Edits to a minibinder for a NUDIX hydrolase from Actinomycetota

Target sequence: MGRSSDRVRGGPVSEPLPSGRDVEPLPSGPAADPRAPYARVAVVGLIARADHRGGRPAWLLLHRVDLGDCWDPPGGRAEEGEDLVSAVAREVREETGLEVRVVGPCYALLTVHKGERLLAVSMACRLLSDPDAVRLEPEGAIGWRWASEEEWEELAAVGRSSWSARDVRRVAAMVAALWEVDDD

Starting binder: MSEERRREAAEYLRETYEEILEQARDPEDRELFRIYLRLMYRITEDPFLKELARELLREYFGEEV

The two are predicted to dock like this:
């Protein structure tokens, strides 16, 4: 494993992206084109716990040094052929040991990650396991925290999260709305 | 109440997604977002998000779902 010198600083790294591929939708007829596009999709699991006093939720953020010392929700690249709901549950389990139920997509953005342009799809999740039982994978994130929305916005504002403070506010509101639908 | 909050959240998301689609220069990025909108339409149980996906697919891609 070589020494990393390609840290992201306060935002996506500007590098050339692979060119020229159409991302193919699911086929609806005869066998699909064998040139099916790369899986250029990452999934993000938005997981929260109720705070102690029943106030606003606290979000799970992982401390990632390979992205320029940022605090971001768990997530990773979808595997070829993997449905995105399964992908986010898998990534959460792999990175944190936590089990979640995916409620549904709530946010997306086009971004650059390690020099590759990709679509990051965020899924609202319900935590199914003990929130204190986080167990980080070896060679992964170096820490975790349950952060209030305000804490996450502050990290974003100073470049210590790959999210903007605006996006944090919007995604927090959307997840809360989806949890209300899910509770009905 | 809950319906109003969901509608407001979908409107905030619309603003964000319209900005992304207006600023996306690379056809591959636009096509990835189109695929995401189809996914959102298919799997979300939130009627406001389902309608948002339908509207954006129509407005930006000429696609009816």
């Amino acid at each position: 494993m070589g020494r990393s010198s390609d840290r992201v600083r306060g935002g996506p790294v500007s590098e050339p992206l692979p060119s020229g591929r159409d991302v193919e939708p699911l086929p609806s007829g005869p066998a699909a084109d064998p040139r099916a596009p790369y899986a250029r999709v990452a999934v993000v699991g938005l997981i929260a716990r109720a705070d102690h006093r029943g106030g606003r939720p606290a979000w799970l953020l992982l401390h990632r040094v390979d992205l320029g010392d940022c605090w971001d929700p768990p997530g990773g690249r979808a595997e070829e052929g993997e449905d995105l709901v399964s992908a986010v549950a898998r990534e959460v389990r792999e990175e944190t040991g936590l089990e979640v139920r995916v409620v549904g997509p709530c946010y997306a953005l086009l971004t650059v990650h390690k020099g590759e342009r990709l679509l990051a799809v965020s899924m609202a999740c319900r935590l199914l396991s003990d929130p204190d039982a986080v167990r980080l994978e070896p060679e992964g994130a170096i820490g975790w925290r349950w952060a209030s929305e305000e804490e996450w916005e502050e990290l974003a504002a100073v470049g210590r999260s790959s999210w903007s403070a605006r996006d944090v506010r919007r995604v927090a509101a959307m997840v809360a709305a989806l949890w209300e639908v899910d509770d009905d | 109440m809950s319906e109003e909050r969901r509608r407001e959240a979908a409107e905030y998301l619309r603003e964000t997604y319209e900005e992304i689609l207006e600023q996306a220069r690379d056809p591959e990025d636009r096509e990835l977002f189109r695929i995401y909108l189809r996914l959102m339409y298919r799997i979300t149980e939130d009627p406001f998000l389902k309608e948002l996906a339908r509207e954006l697919l129509r407005e930006y891609f000429g696609e009816e779902v």

All structures and binding outcomes described here were computed, and none was measured.

Variant 1. With R6W, L13V and Y17N, the predicted interaction lost much of its strength against the starting design. In the binder's first helix, Arg6 had rested on target Ala177 and Val181, Leu13 had lain against target Tyr107 and Met174, and Tyr17 had hydrogen-bonded to the backbone of target Ala108. The variant could not be placed reliably, and no single edit could be blamed.

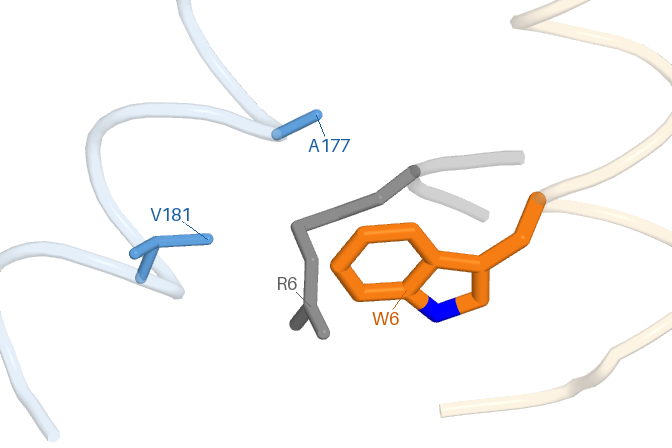
R6W overlaid on the earlier pose near target Ala177 and Val181, with the old side chain gray, the new one orange and target residues blue. Here and below, any dashes link polar atoms that lie close in one sampled model; some don't hold up in repeat predictions, and the text doesn't count them.

Variant 2. For R6V, Y36F and E45V, the predicted outcome was a loss of affinity. Besides replacing Arg6, the edits removed the hydroxyl from binder Tyr36, which sat in the second helix against target Ala108, Leu119 and Val121, and changed a loop glutamate that grazed target Val181. No dependable pose emerged to explain the loss.

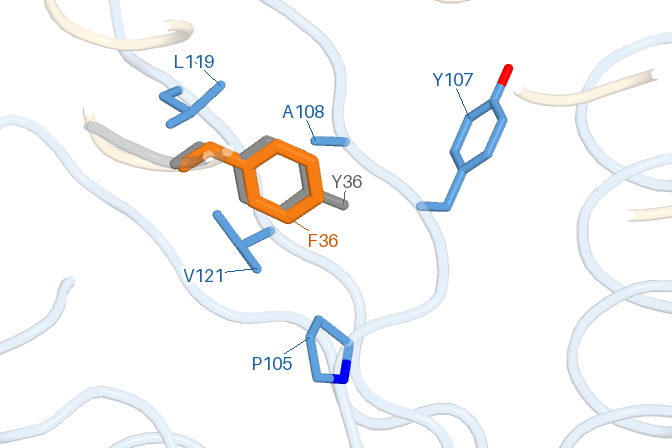
Y36F overlaid on the earlier pose near target Ala108, Leu119 and Val121.

Variant 3. With R6Y, Y17S and L32E engineered in, the binder was expected to be a far looser partner. Serine was probably too short to keep binder Tyr17's hydrogen bond, and L32E put a charge where the second helix had met hydrophobic target Leu119. Both explanations were tentative, since Arg6 also changed and the pose was uncertain.

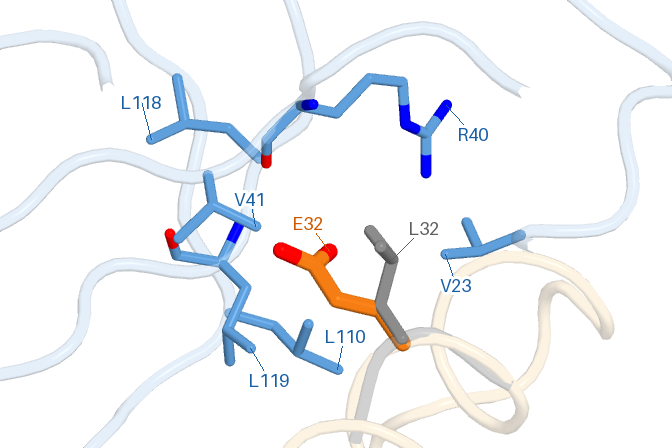
L32E overlaid on the earlier pose near target Arg40, Leu110 and Leu119.

Variant 4. The effect of E28M, M40K and D46N was to reduce predicted binding. In the binder's second helix, Glu28 had made no lasting contact and Met40 had leaned on target Pro105, while Asp46 in the following loop had touched target Leu178. Lysine may have suited the nonpolar proline poorly, but there was no trustworthy pose to check.

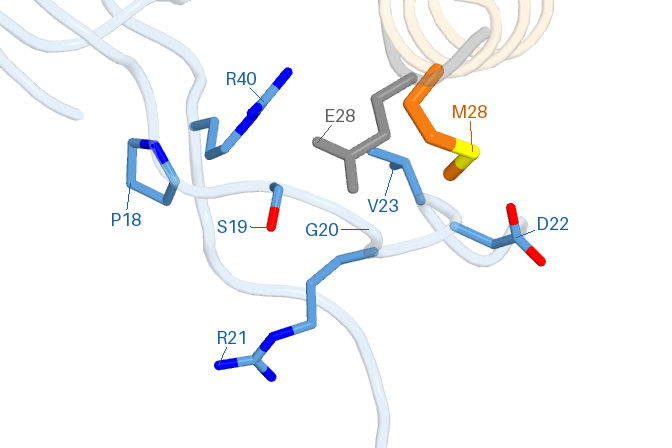
E28M overlaid on the earlier pose near target Asp22, Val23 and Arg40.

Variant 5. Benchmarked against the starting design, Y12I, T16A and D46I ranked higher for predicted binding. In the binder's first helix, Ile12 and Ala16 lay against target Arg170 where their predecessors had made hydrogen bonds, and Ala16 kept the contact with target Tyr107. Loop residue Ile46 touched target Val181 as well as Leu178, a patch that plausibly suited it better than aspartate. The binder also resettled, so the credit could not be divided. This became the working design.

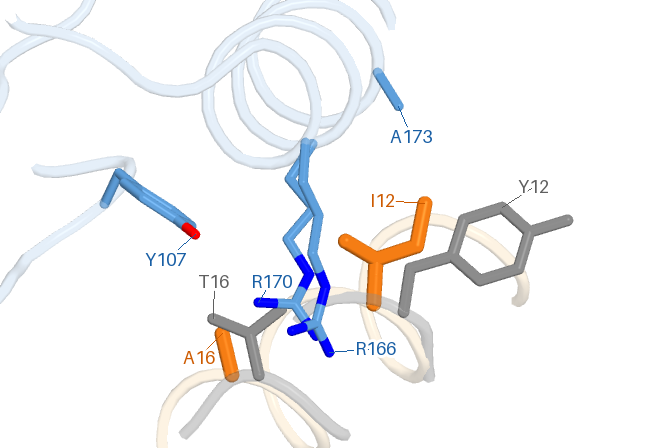
T16A and Y12I near target Tyr107, Arg166 and Arg170.

Variant 6. As a variant of the working design, E15D, A16E and E19V gave a weaker predicted binder. Glu15 and Glu19 in the binder's first helix had each formed salt bridges with target Arg166 and Arg170. The shorter Asp15 lost steady contact and Val19 only brushed Arg170. The new Glu16 paired with Arg170 and touched target Met174, apparently too little to compensate.

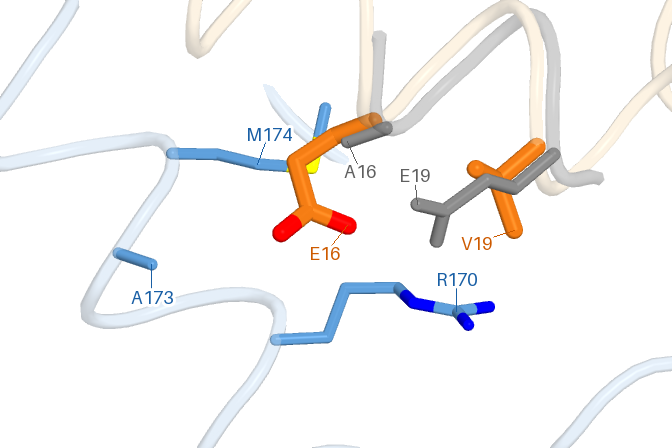
A16E and E19V near target Arg170, Ala173 and Met174, with the old binder overlaid on the new pose.

Variant 7. With R5K, A9D and D29N, the modelled interaction lost a great deal of strength. In the binder's first helix, Arg5 had paired with target Glu180 and Ala9 had sat against target Met174. In the second, Asp29 had bridged target Arg40 and Arg117. Adding charge beside the methionine or removing it beside the arginines could each have hurt, but the variant's placement was unresolved.

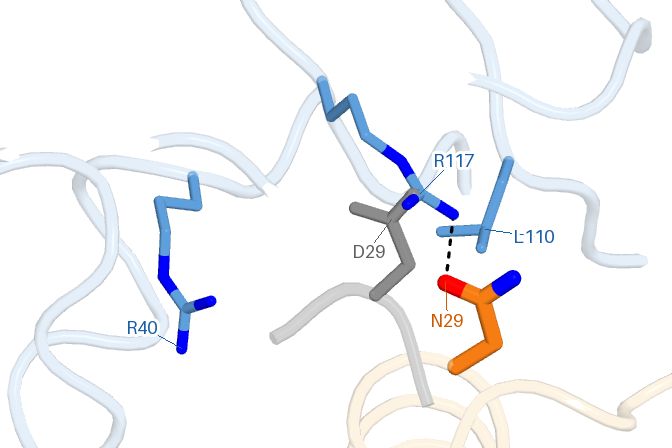
D29N near target Arg40, Leu110 and Arg117.

Variant 8. For E19K, the predicted outcome was a large loss of affinity. Binder Lys19 made no steady contact where glutamate had bridged target Arg166 and Arg170. The binder moved, and its Glu15 and Ala16 also lost hold of Arg170. Repulsion between lysine and the arginines probably compounded the missing salt bridges.

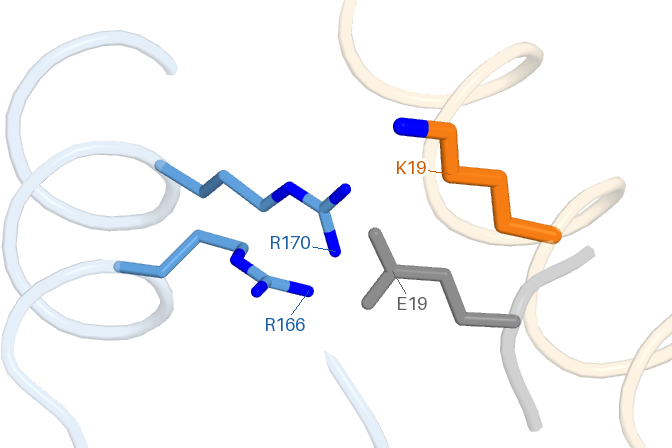
E19K near target Arg166 and Arg170.

Variant 9. With E19N engineered in, the target was expected to find the binder a looser partner. Neutral asparagine also failed to engage target Arg166 and Arg170, and binder Ala16 again slipped off Arg170. The loss was milder than with lysine, suggesting that the negative charge helped and a positive one did further harm.

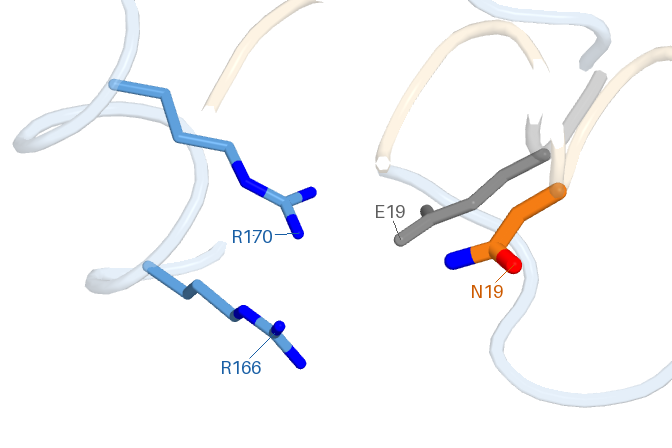
E19N near target Arg166 and Arg170.

Variant 10. What A16P did was reduce predicted binding. Binder Pro16 kept alanine's contacts with target Tyr107 and Arg170 and added Met174, but the binder shifted and its Arg5 no longer lay along target Ala176, Ala177 and Glu180. Proline lacks the amide hydrogen that a helix needs and may have distorted this one.

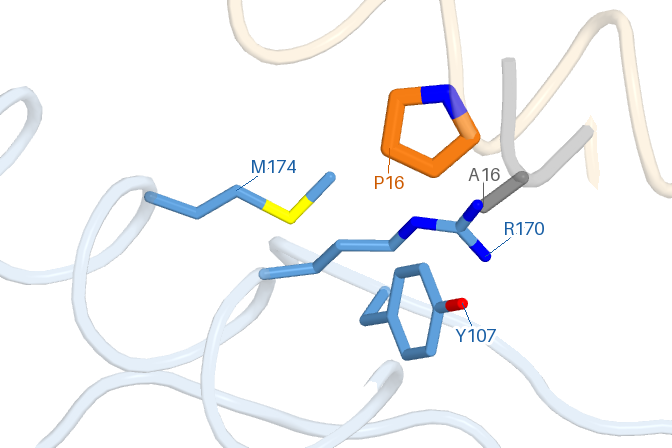
A16P near target Tyr107, Arg170 and Met174.

Variant 11. Benchmarked against the working design, R5W ranked lower for predicted binding. Binder Arg5 had stretched across target Ala176 and Ala177 and formed a salt bridge with Glu180, whereas tryptophan only skimmed Ala177 and Glu180. The site seemed to suit a long, flexible, positive side chain better than a rigid ring.

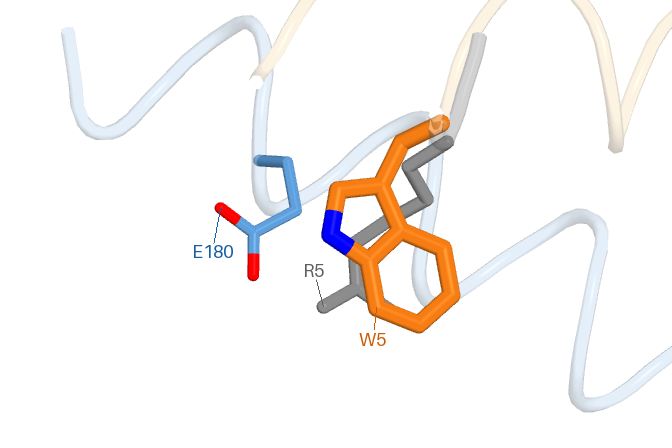
R5W near target Glu180, with the old binder overlaid on the new pose.

Variant 12. As a variant of the working design, L39F was a stronger predicted binder. Leu39 in the binder's second helix had reached only target Leu84. Phenylalanine kept that contact and extended to target Pro105 and Met123 as the pose adjusted, probably filling a hydrophobic hollow more completely. The edit was carried forward.

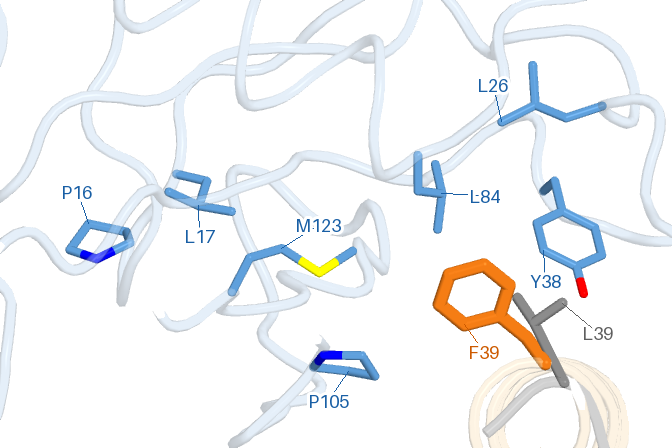
L39F near target Leu84, Pro105 and Met123.

Variant 13. With L13Q, the predicted interaction lost strength against the working design. Binder Gln13 kept leucine's contacts with target Tyr107 and Met174 and added a hydrogen bond to the backbone of target Cys106. Elsewhere, binder Phe33 parted from target Leu119. In this setting, the new bond may not have repaid the cost of burying a polar group.

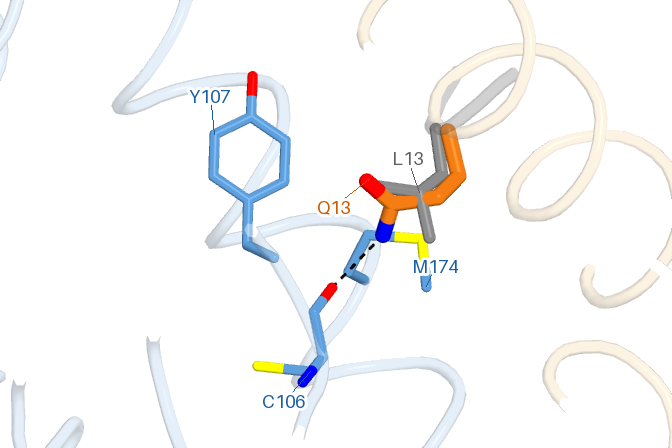
L13Q near target Cys106, Tyr107 and Met174.

Variant 14. For E15W, A16Y and I46W, the predicted outcome was a large loss of affinity. Binder Trp15 gave up the salt bridge with target Arg170. Tyr16 kept alanine's partners, but binder Leu13 and Tyr17 came away from target Tyr107, possibly through crowding. In the loop, Trp46 added contacts with target Val103 and Asp182, though its own effect could not be separated.

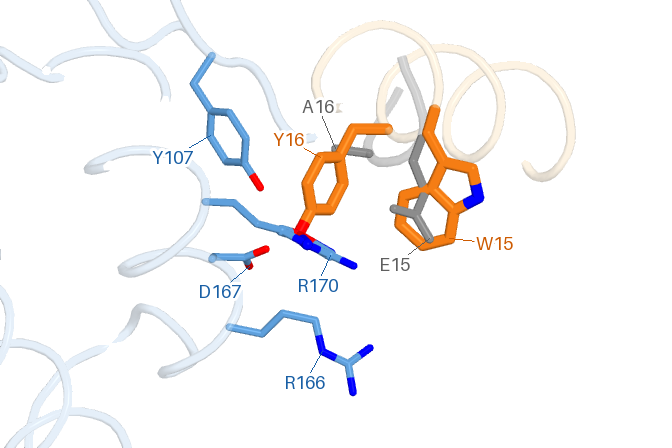
A16Y and E15W near target Tyr107, Arg166 and Arg170.

Variant 15. With L49Q engineered in, the binder was expected to be about as tight a partner as before. This position in its third helix traded contact with target Leu178 for a hydrogen bond to the backbone of target Pro105. As the pose moved, other contacts came and went, apparently balancing out. The working design kept Leu49.

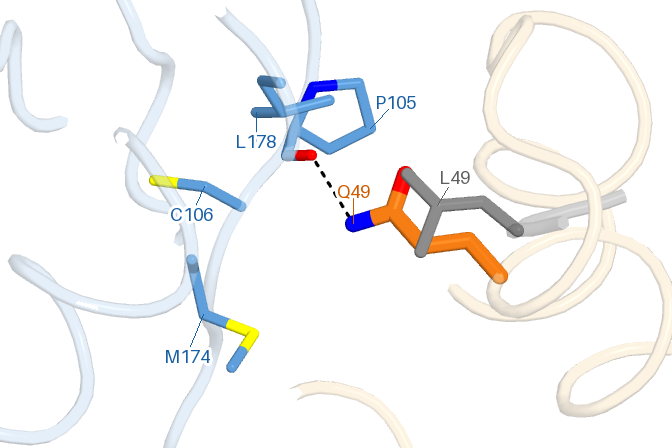
L49Q near target Pro105, Cys106 and Leu178.

Variant 16. The effect of R6N, E19I and D29K was to reduce predicted binding sharply. Binder Arg6 had touched target Val181, while Glu19 had paired with target Arg166 and Arg170, and Asp29 with target Arg40 and Arg117. No reliable pose was found, but removing both acids and setting lysine beside arginines was a likely cause.

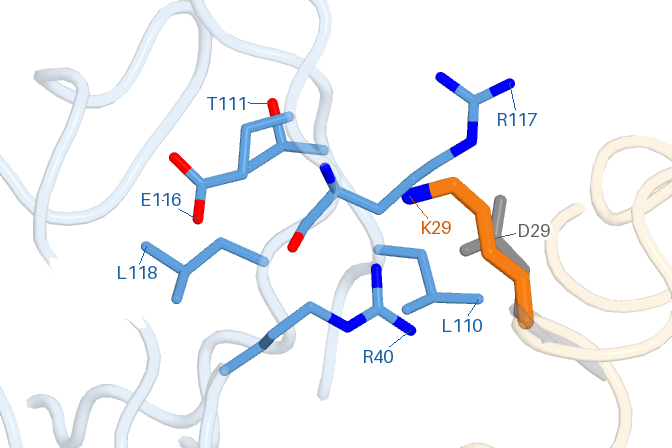
D29K overlaid on the earlier pose near target Arg40, Leu110 and Arg117.

Variant 17. Benchmarked against the working design, E19Y, R42Y and I43F ranked lower for predicted binding. Binder Tyr19 lost the salt bridges to target Arg166 and Arg170, which may alone have explained the result. In the binder's second helix, neither new ring found a steady partner, although Ile43 had lightly touched target Val85 and Pro105.

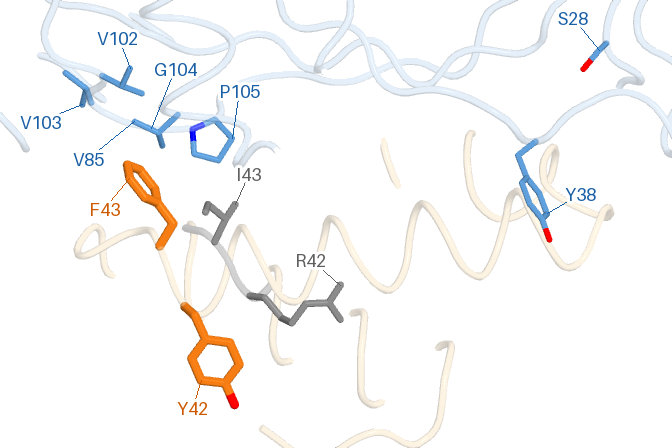
I43F and R42Y near target Val85, Val103 and Pro105.

Variant 18. As a variant of the working design, L13Q, I35F and E45P gave a stronger predicted binder. In the binder's second helix, Phe35 kept isoleucine's contact with target Tyr38 and added Val41 and Leu84. In the loop, Pro45 settled against target Leu178 and Val181, where glutamate had found no steady partner. Gln13 again hydrogen-bonded to the backbone of target Cys106. Since L13Q alone had been unfavorable, the gain probably came from the new hydrophobic contacts, or from the combination in a shifted pose. All three edits were kept.

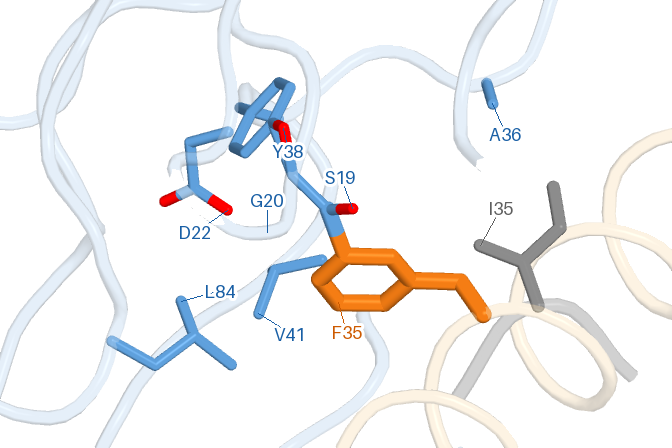
I35F near target Tyr38, Val41 and Leu84.

The best design overall carried Y12I, L13Q, T16A, I35F, L39F, E45P and D46I. It had a confidently modelled interface and was predicted to bind far better than the starting design.

Final binder: MSEERRREAAEIQREAYEEILEQARDPEDRELFRFYLRFMYRITPIPFLKELARELLREYFGEEV

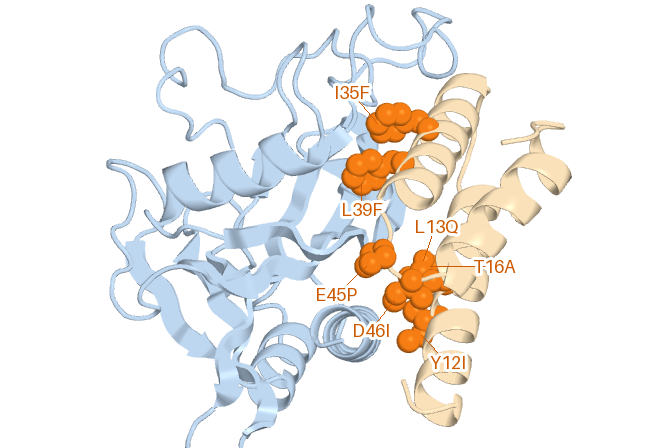
The final complex, with the target pale blue, the binder pale orange and side chains that differ from the start as orange spheres.

The predictions favored a hydrophobic interface flanked by complementary charges. The best support from single edits was for binder Phe39 against target Leu84, Pro105 and Met123, an acid at binder position 19 facing target Arg166 and Arg170, and binder Arg5 beside target Glu180. Grouped edits also argued for keeping binder Glu15 near target Arg170, and binder Asp29 between target Arg40 and Arg117.

Other favored choices came only in combination: binder Ile12 and a small Ala16 over target Tyr107, binder Phe35 near target Tyr38 and Val41, and nonpolar Pro45 and Ile46 against target Leu178 and Val181. Binder Tyr17, Leu32, Tyr36 and Met40 were never tested singly, but every variant that changed them fared worse. Glutamine was tolerated at binder position 49 and was of unproven value at 13.

The predictions argued against neutral or positive replacements for the acids facing the target's arginines, proline at binder position 16, and large rings at positions 5, 15 and 16. Added bulk was favored where it reached nearby hydrophobic surface.